Side-chain requirements of a minibinder against a bacterial AMP-binding enzyme C-terminal domain-containing protein

The surface covered by the binder ran from the face of a helix, across a stretch of exposed backbone, to a hydrophobic patch bordered by charged side chains. It belonged to a bacterial AMP-binding enzyme C-terminal domain-containing protein, and the binder was a helical miniprotein of 73 residues.

Target sequence: MGRKDGLLKVGGHRINPDEVEEVLMESGLLVEVAVVGIPDTLLGTQLCALGVAKLEGCSEKEIMAFAAQRLPRHKVPGRIQLLPKLPKNWSAKIDRRECERLAMEFRDSG

Starting binder sequence: SIASLSPDARFLHSHRVEYRYYNFRDANGIEPGEDPARVRRFLRRLARHLSRESGVSEAIYRELIREFLRSIQ

The two are predicted to dock like this:
Amino acid sequence: MGRKDGLLKVGGHRINPDEVEEVLMESGLLVEVAVVGIPDTLLGTQLCALGVAKLEGCSEKEIMAFAAQRLPRHKVPGRIQLLPKLPKNWSAKIDRRECERLAMEFRDSG
Amino acid sequence: SIASLSPDARFLHSHRVEYRYYNFRDANGIEPGEDPARVRRFLRRLARHLSRESGVSEAIYRELIREFLRSIQ
């Protein structure tokens, strides 16, 4: 399930992942972030953020709390996962297909 | 019991409940107070689903769901 016009369809809303990424970066806690949609058994699609924290002590809760204060409810990710680095393609840009695959692995692992 | 979760874990799992609840209602056009039987059926599925996804017991998710519902009255 790919994006149409760069937008993700979640819960009857069309969500621009770039907008969500920009807000998450405003936290000042992340080196980089990718927002993707992944399959959800109950909703069809859930919004997931994968991020690289600037500091080792940063938590998913801190990022999620920031998002909840700055974004309308329907644009807040259902999950935020921090990891050491984001996958990159040959041009050194974030590989969104690989991010989707990783997000599904995190979803399935708990 | 909910007490077995760290404060961060409790926050994140509660958010997973809230996220699914509102997205379900939005996707189906269900206003507050409407179609309580359908909402209850969804919430039972939700507890099982989130338990399978996270490894946190279904009983803990039922507690989190009850807590969430009280919070939005």
């Amino acid at each position: 399930m790919g994006r149409k016009d760069g937008l993700l369809k979640v819960g009857g809303h069309r969500i621009n992942p770039d907008e969500v990424e920009e807000v998450l970066m405003e936290s000042g806690l992340l080196v980089e972030v990718a927002v993707v949609g992944i399959p959800d058994t109950l909703l069809g699609t859930q919004l997931c953020a994968l991020g690289v924290a600037k500091l080792e002590g940063c938590s998913e809760k801190e990022i999620m709390a920031f998002a909840a204060q700055r974004l309308p409810r329907h644009k807040v990710p259902g999950r935020i996962q921090l990891l050491p680095k984001l996958p990159k393609n040959w041009s050194a840009k974030i590989d969104r297909r690989e991010c989707e695959r990783l997000a599904m692995e995190f979803r399935d692992s708990g | 019991s909910i007490a077995s979760l760290s404060p961060d874990a409790r926050f994140l799992h509660s958010h997973r409940v809230e996220y699914r609840y509102y997205n379900f209602r939005d996707a189906n056009g269900i206003e507050p107070g409407e179609d309580p039987a359908r909402v209850r059926r969804f919430l039972r599925r939700l507890a099982r689903h989130l338990s399978r996804e996270s490894g946190v017991s279904e009983a803990i998710y039922r507690e989190l769901i009850r807590e969430f519902l009280r919070s939005i009255q």

The binder's first helix extended from target Lys61 and Met64, past Pro77 and Gly78, to Gly11 and His13. Its second helix lay against the target loop bearing Leu42. Each variant was made from the running best, initially the starting design, and compared with it. All structures and binding effects were computed, not measured, and may be mistaken.

1. H15L replaced a first-helix histidine that lay against target Met64 and Gly78 and hydrogen-bonded to the backbone of Pro77. By the model, the variant was far less likely to bind. It could not be placed reliably on the target. Leucine has no polar side-chain group, so loss of the hydrogen bond was a plausible cause.

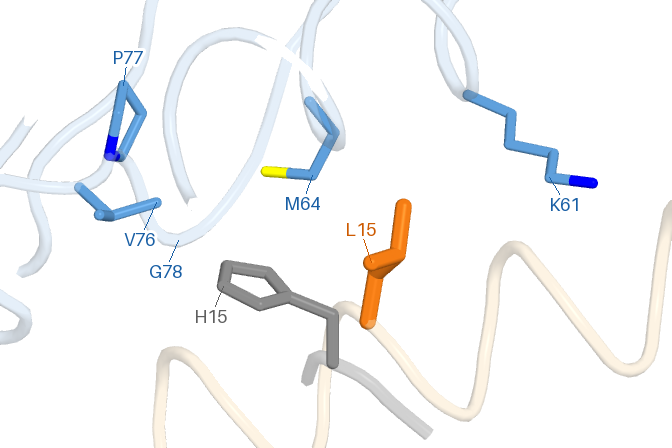
H15L laid onto the earlier design's pose, with the old side chain gray, the new one orange, and target residues including Met64, Pro77 and Gly78 blue. Only one of the repeated predictions is pictured each time, with dashes for its possible hydrogen bonds; the discussion ignores those that don't recur across predictions.

2. Y19V shortened a first-helix residue that touched target Leu43, Gln46, Pro77 and Gly78 and hydrogen-bonded to the backbone of Leu47. Binding became much less likely in the model. Valine reached only target Gly78, while target Leu43 lost binder Asn23 and gained binder Phe42 as a neighbour. The small side chain apparently could not span the space that tyrosine had filled.

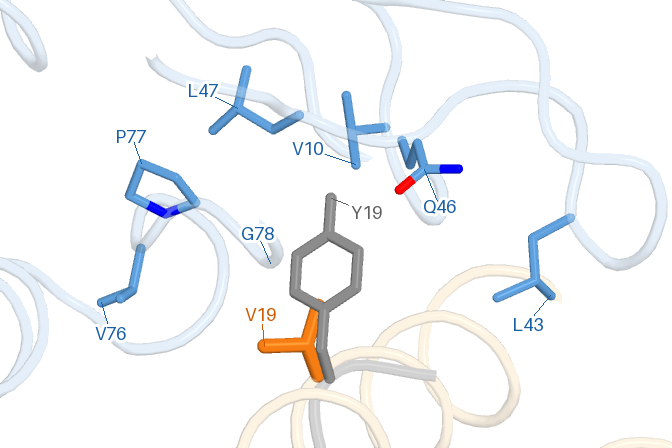
Y19V with target Leu43, Gln46, Leu47, Pro77 and Gly78.

3. F42A removed a second-helix ring that rested on target Leu42. The model judged this variant far less likely to bind and gave it no dependable position. The phenylalanine probably helped to bury the target leucine, although it may also have supported the binder's own fold.

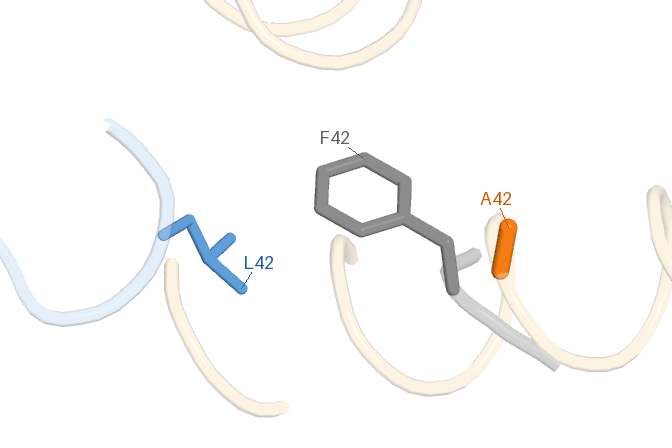
F42A beside target Leu42.

4. H15W enlarged the histidine that met target Met64, Gly78 and the Pro77 backbone. The variant was less likely to bind, by the model. Tryptophan kept these interactions, including the hydrogen bond, and also reached target Arg73 and Val76. Binder Glu18 formed a salt bridge with target Arg73, but binder Leu12 parted from target Met64. The ring NH may explain why tryptophan cost less than leucine, while its bulk may have disturbed the neighbouring packing.

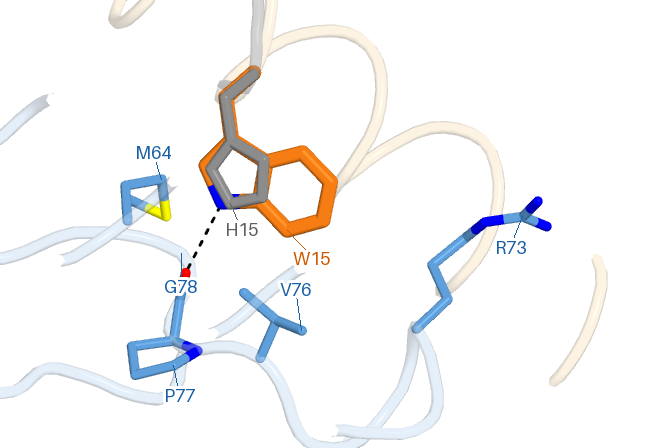
H15W with target Met64, Arg73, Val76, Pro77 and Gly78.

5. D8A removed the first-helix carboxylate that lay against target Lys61 in a salt bridge. The predicted likelihood of binding fell steeply, and no bound arrangement was well defined. Alanine cannot pair with lysine, which suggested that the opposite charges helped to locate this end of the helix.

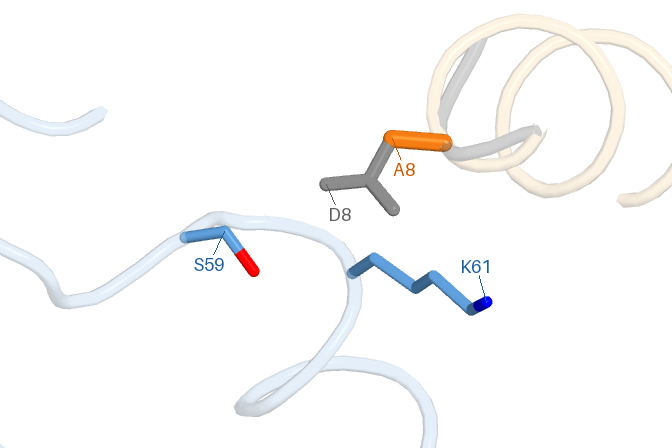
D8A near target Ser59 and Lys61.

6. R20F exchanged a first-helix arginine that formed a salt bridge with target Asp40 and touched Leu43. The model found binding about as likely as before, and the edit was not kept. Phenylalanine contacted target Asp40, Leu42 and Leu43. Binder His49 gained a hydrogen bond to target Asp40, and binder Glu18 a salt bridge to target Arg73. However, binder Asn23 and Ala27 left target Gly11, and binder Leu46 left target Leu42, so gains and losses may have cancelled.

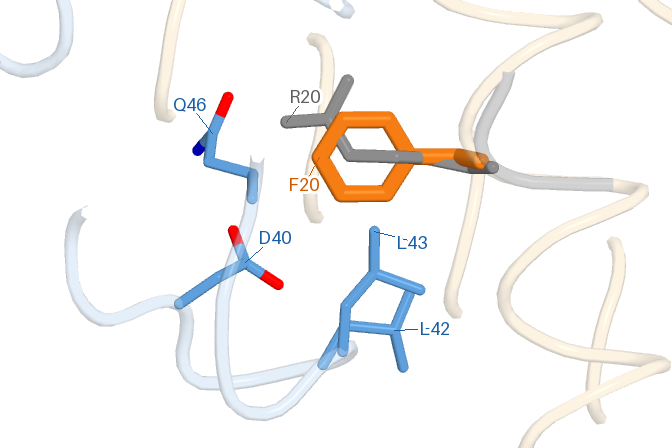
R20F with target Asp40, Leu42, Leu43 and Gln46.

7. F11L altered the first-helix phenylalanine that covered Lys61, Met64 and Ala65 on the target helix. According to the model, the variant was much less likely to bind. Its placement was uncertain. Since leucine is also hydrophobic, the site seemed to depend on the size or flat face of the ring.

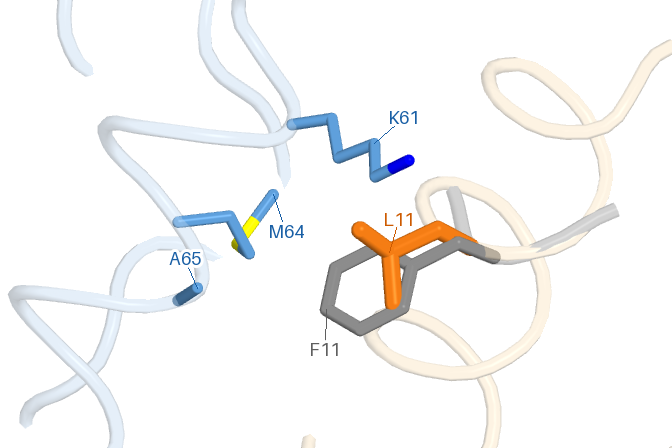
F11L with target Lys61, Met64 and Ala65.

8. Y19Q put an amide in place of the tyrosine that lay among target Leu43, Gln46, Pro77 and Gly78 and bonded to the Leu47 backbone. Binding was predicted to be far less likely, with no reliable complex. Glutamine can form hydrogen bonds, but like valine it probably lacked the necessary reach and packing surface.

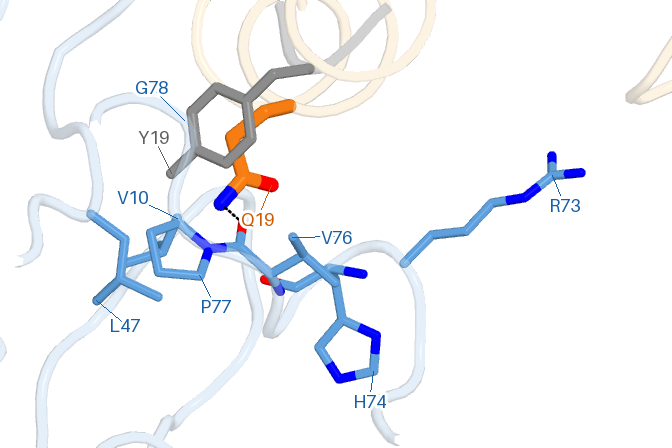
Y19Q with target residues including Val10, Leu47, Pro77 and Gly78.

9. N23D introduced a negative charge where a first-helix asparagine touched target Gly11 and Leu43. This made binding much less likely, by the model, and left the new contacts unresolved. Because the side chains are almost identical in shape, the likely cost was shielding a charge from water against an uncharged surface.

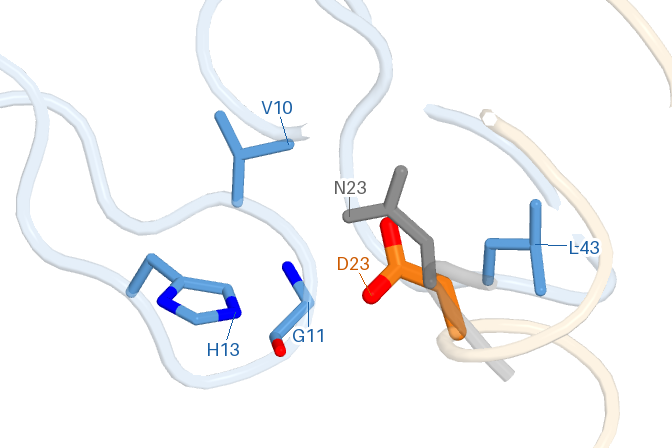
N23D with target Val10, Gly11, His13 and Leu43.

10. A27Y added a large ring where a first-helix alanine met target Gly11. The model rated the variant far less likely to bind. Tyrosine still touched that glycine and gained nothing else, so the contacts did not explain the drop. Limited room beside the target loop was one possibility.

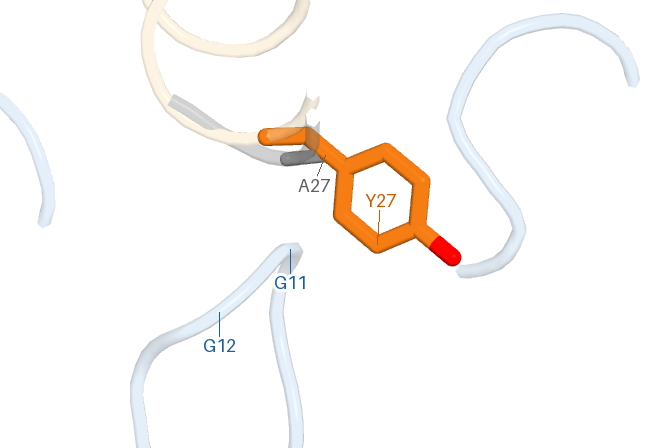
A27Y beside target Gly11 and Gly12.

11. L46F enlarged a second-helix leucine in contact with target Leu42. The modelled chance of binding dropped sharply, and the binder had no well-supported position. A rigid ring may have fitted poorly among the side chains gathered around the target leucine.

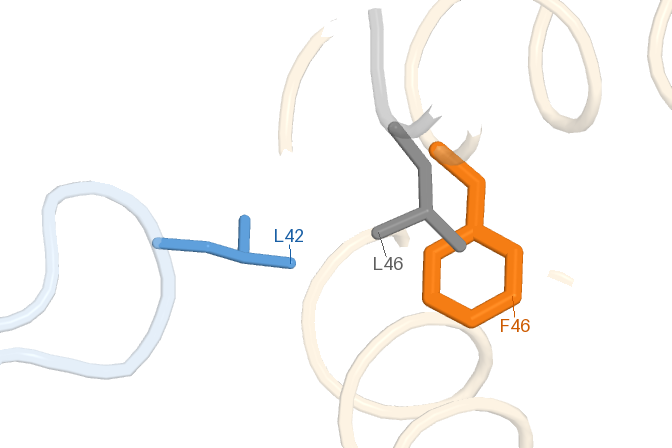
L46F beside target Leu42.

12. R16P replaced a first-helix arginine that lay near the like charge of target Arg79. The resulting design was far less likely to bind in the model, which could not settle its orientation. Proline lacks a backbone NH and tends to break helices, and that disruption probably outweighed any relief of charge repulsion.

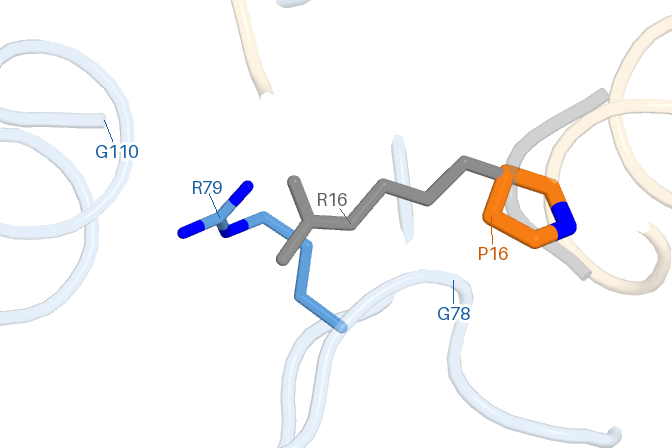
R16P with target Gly78, Arg79 and Gly110.

13. L12H placed a polar ring where a first-helix leucine contacted target Glu60, Lys61 and Met64. By the model, binding became much less likely. No trustworthy interface emerged, but histidine was presumably a poorer partner for methionine and for the hydrocarbon portions of the charged side chains.

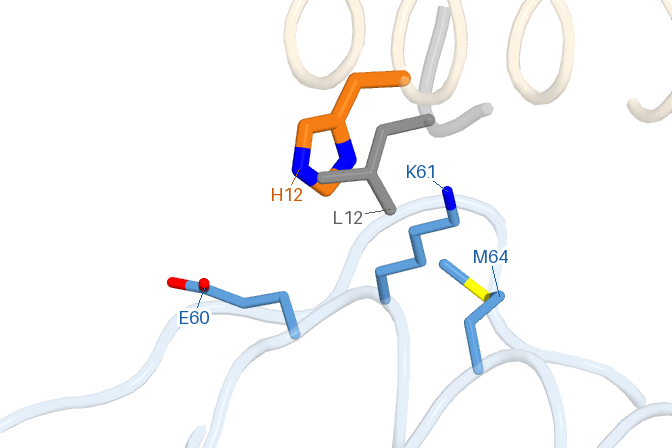
L12H with target Glu60, Lys61 and Met64.

14. F11K substituted lysine for the ring lying over target Lys61, Met64 and Ala65. The variant emerged from the model as far less likely to bind, and its position remained uncertain. As with leucine, loss of the aromatic face was the probable cause, perhaps compounded here by repulsion from target Lys61.

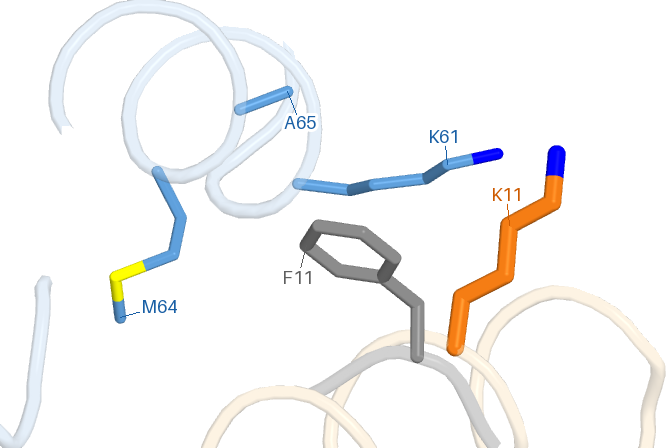
F11K laid onto the earlier design's pose, with target Lys61, Met64 and Ala65.

15. R20H changed the arginine that paired with target Asp40 and leaned on Leu43. The variant was more likely to bind, by the model, and became the running best. Histidine hydrogen-bonded to target Asp40 and kept the Leu43 contact, while binder Arg16 came to rest against target Arg79. Together with the neutral result for phenylalanine, this suggested that the salt bridge was dispensable and that a compact ring able to hydrogen-bond suited the site better.

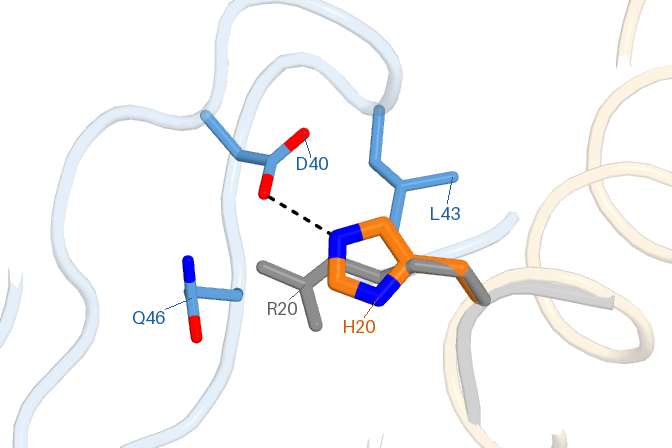
R20H with target Asp40, Leu43 and Gln46.

16. H49Q was made in the design carrying R20H, where second-helix His49 hydrogen-bonded to target Asp40 and Thr41 and touched Leu42. The model found the variant more likely to bind, and R20H+H49Q became the running best. Glutamine kept the interactions with target Asp40 and Leu42 but not the bond to Thr41. Binder Phe42 now reached target Leu43, and binder Glu53 approached the like charge of target Asp108. The flexible amide may have let the helix settle onto the hydrophobic patch, although these mixed changes gave no clear explanation.

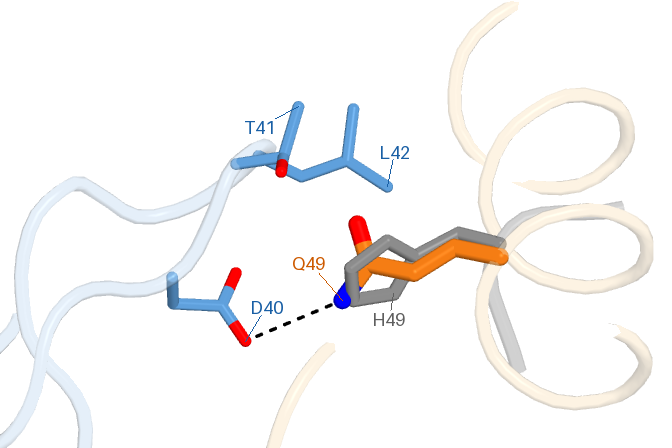
H49Q with target Asp40, Thr41 and Leu42.

17. R38L replaced a second-helix arginine that had no persistent contact with the target. The predicted likelihood of binding was essentially unchanged, and the running best was retained. Leucine did not engage the target either, consistent with a position outside the interface.

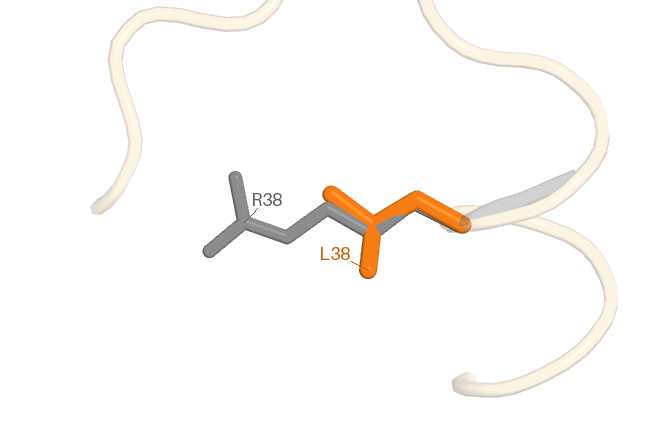
R38L, with no target residue near enough to be drawn.

18. Y61W enlarged a third-helix aromatic residue that made no lasting contact with the target. By the model, the variant was about as likely to bind as the running best, and it was not carried forward. Tryptophan likewise stayed off the target. Binder His15 gained contact with target Val76, while binder Asp8 lost its salt bridge to target Lys61. That bridge alone may therefore not have accounted for the cost of D8A.

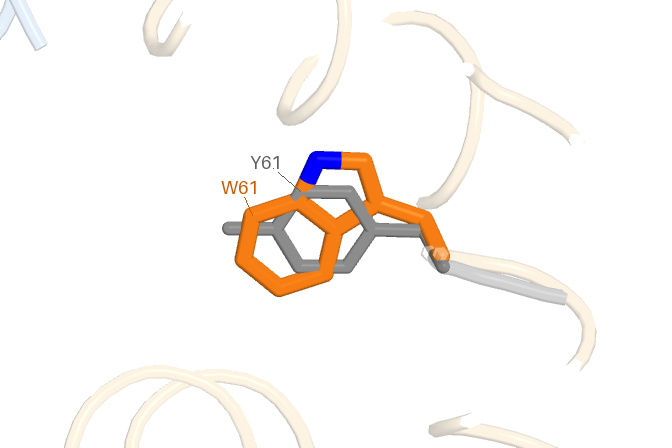
Y61W, with no target residue close enough to appear.

The best design overall was R20H+H49Q, which was predicted to be more likely to bind than the starting design and had a confidently modelled interface.

Final binder sequence: SIASLSPDARFLHSHRVEYHYYNFRDANGIEPGEDPARVRRFLRRLARQLSRESGVSEAIYRELIREFLRSIQ

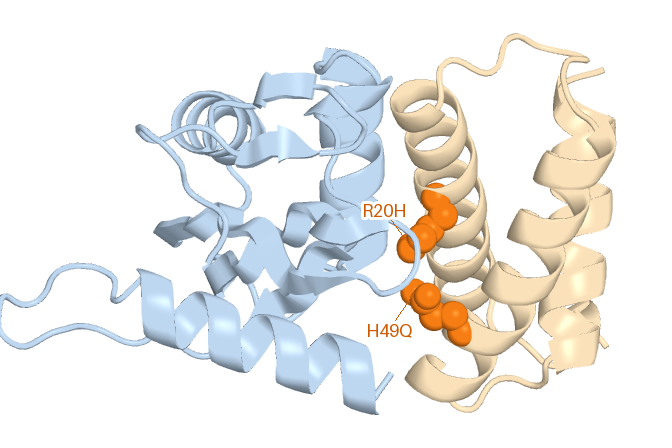
The final complex, with the target pale blue, the binder pale orange and the side chains changed by R20H+H49Q as orange spheres.

Taken together, the predictions favored an interface carried largely by the binder's first helix. Against target Lys61 and Met64, they preferred the binder's acidic Asp8, aromatic Phe11 and aliphatic Leu12. The target backbone at Pro77 and Leu47 was best met by rings that could both pack and hydrogen-bond, namely the binder's compact His15 and longer Tyr19. Beside target Gly11, neutral Asn23 and small Ala27 were preferred on the binder. On its second helix, Phe42 and Leu46 supplied hydrophobic cover for target Leu42. Most of these preferences rested on only one or two substitutions.

The predicted gains came around target Asp40, where the binder's His20 and Gln49 each combined a hydrogen bond with packing against a nearby target leucine. Edits away from the interface made little difference. The predictions thus favored moderately sized polar partners for this aspartate, and disfavored removing the binder's rings at positions 11, 15, 19 and 42, adding bulk at 15, 27 or 46, introducing polarity at 12 or charge at 11 or 23, and placing proline within the first helix.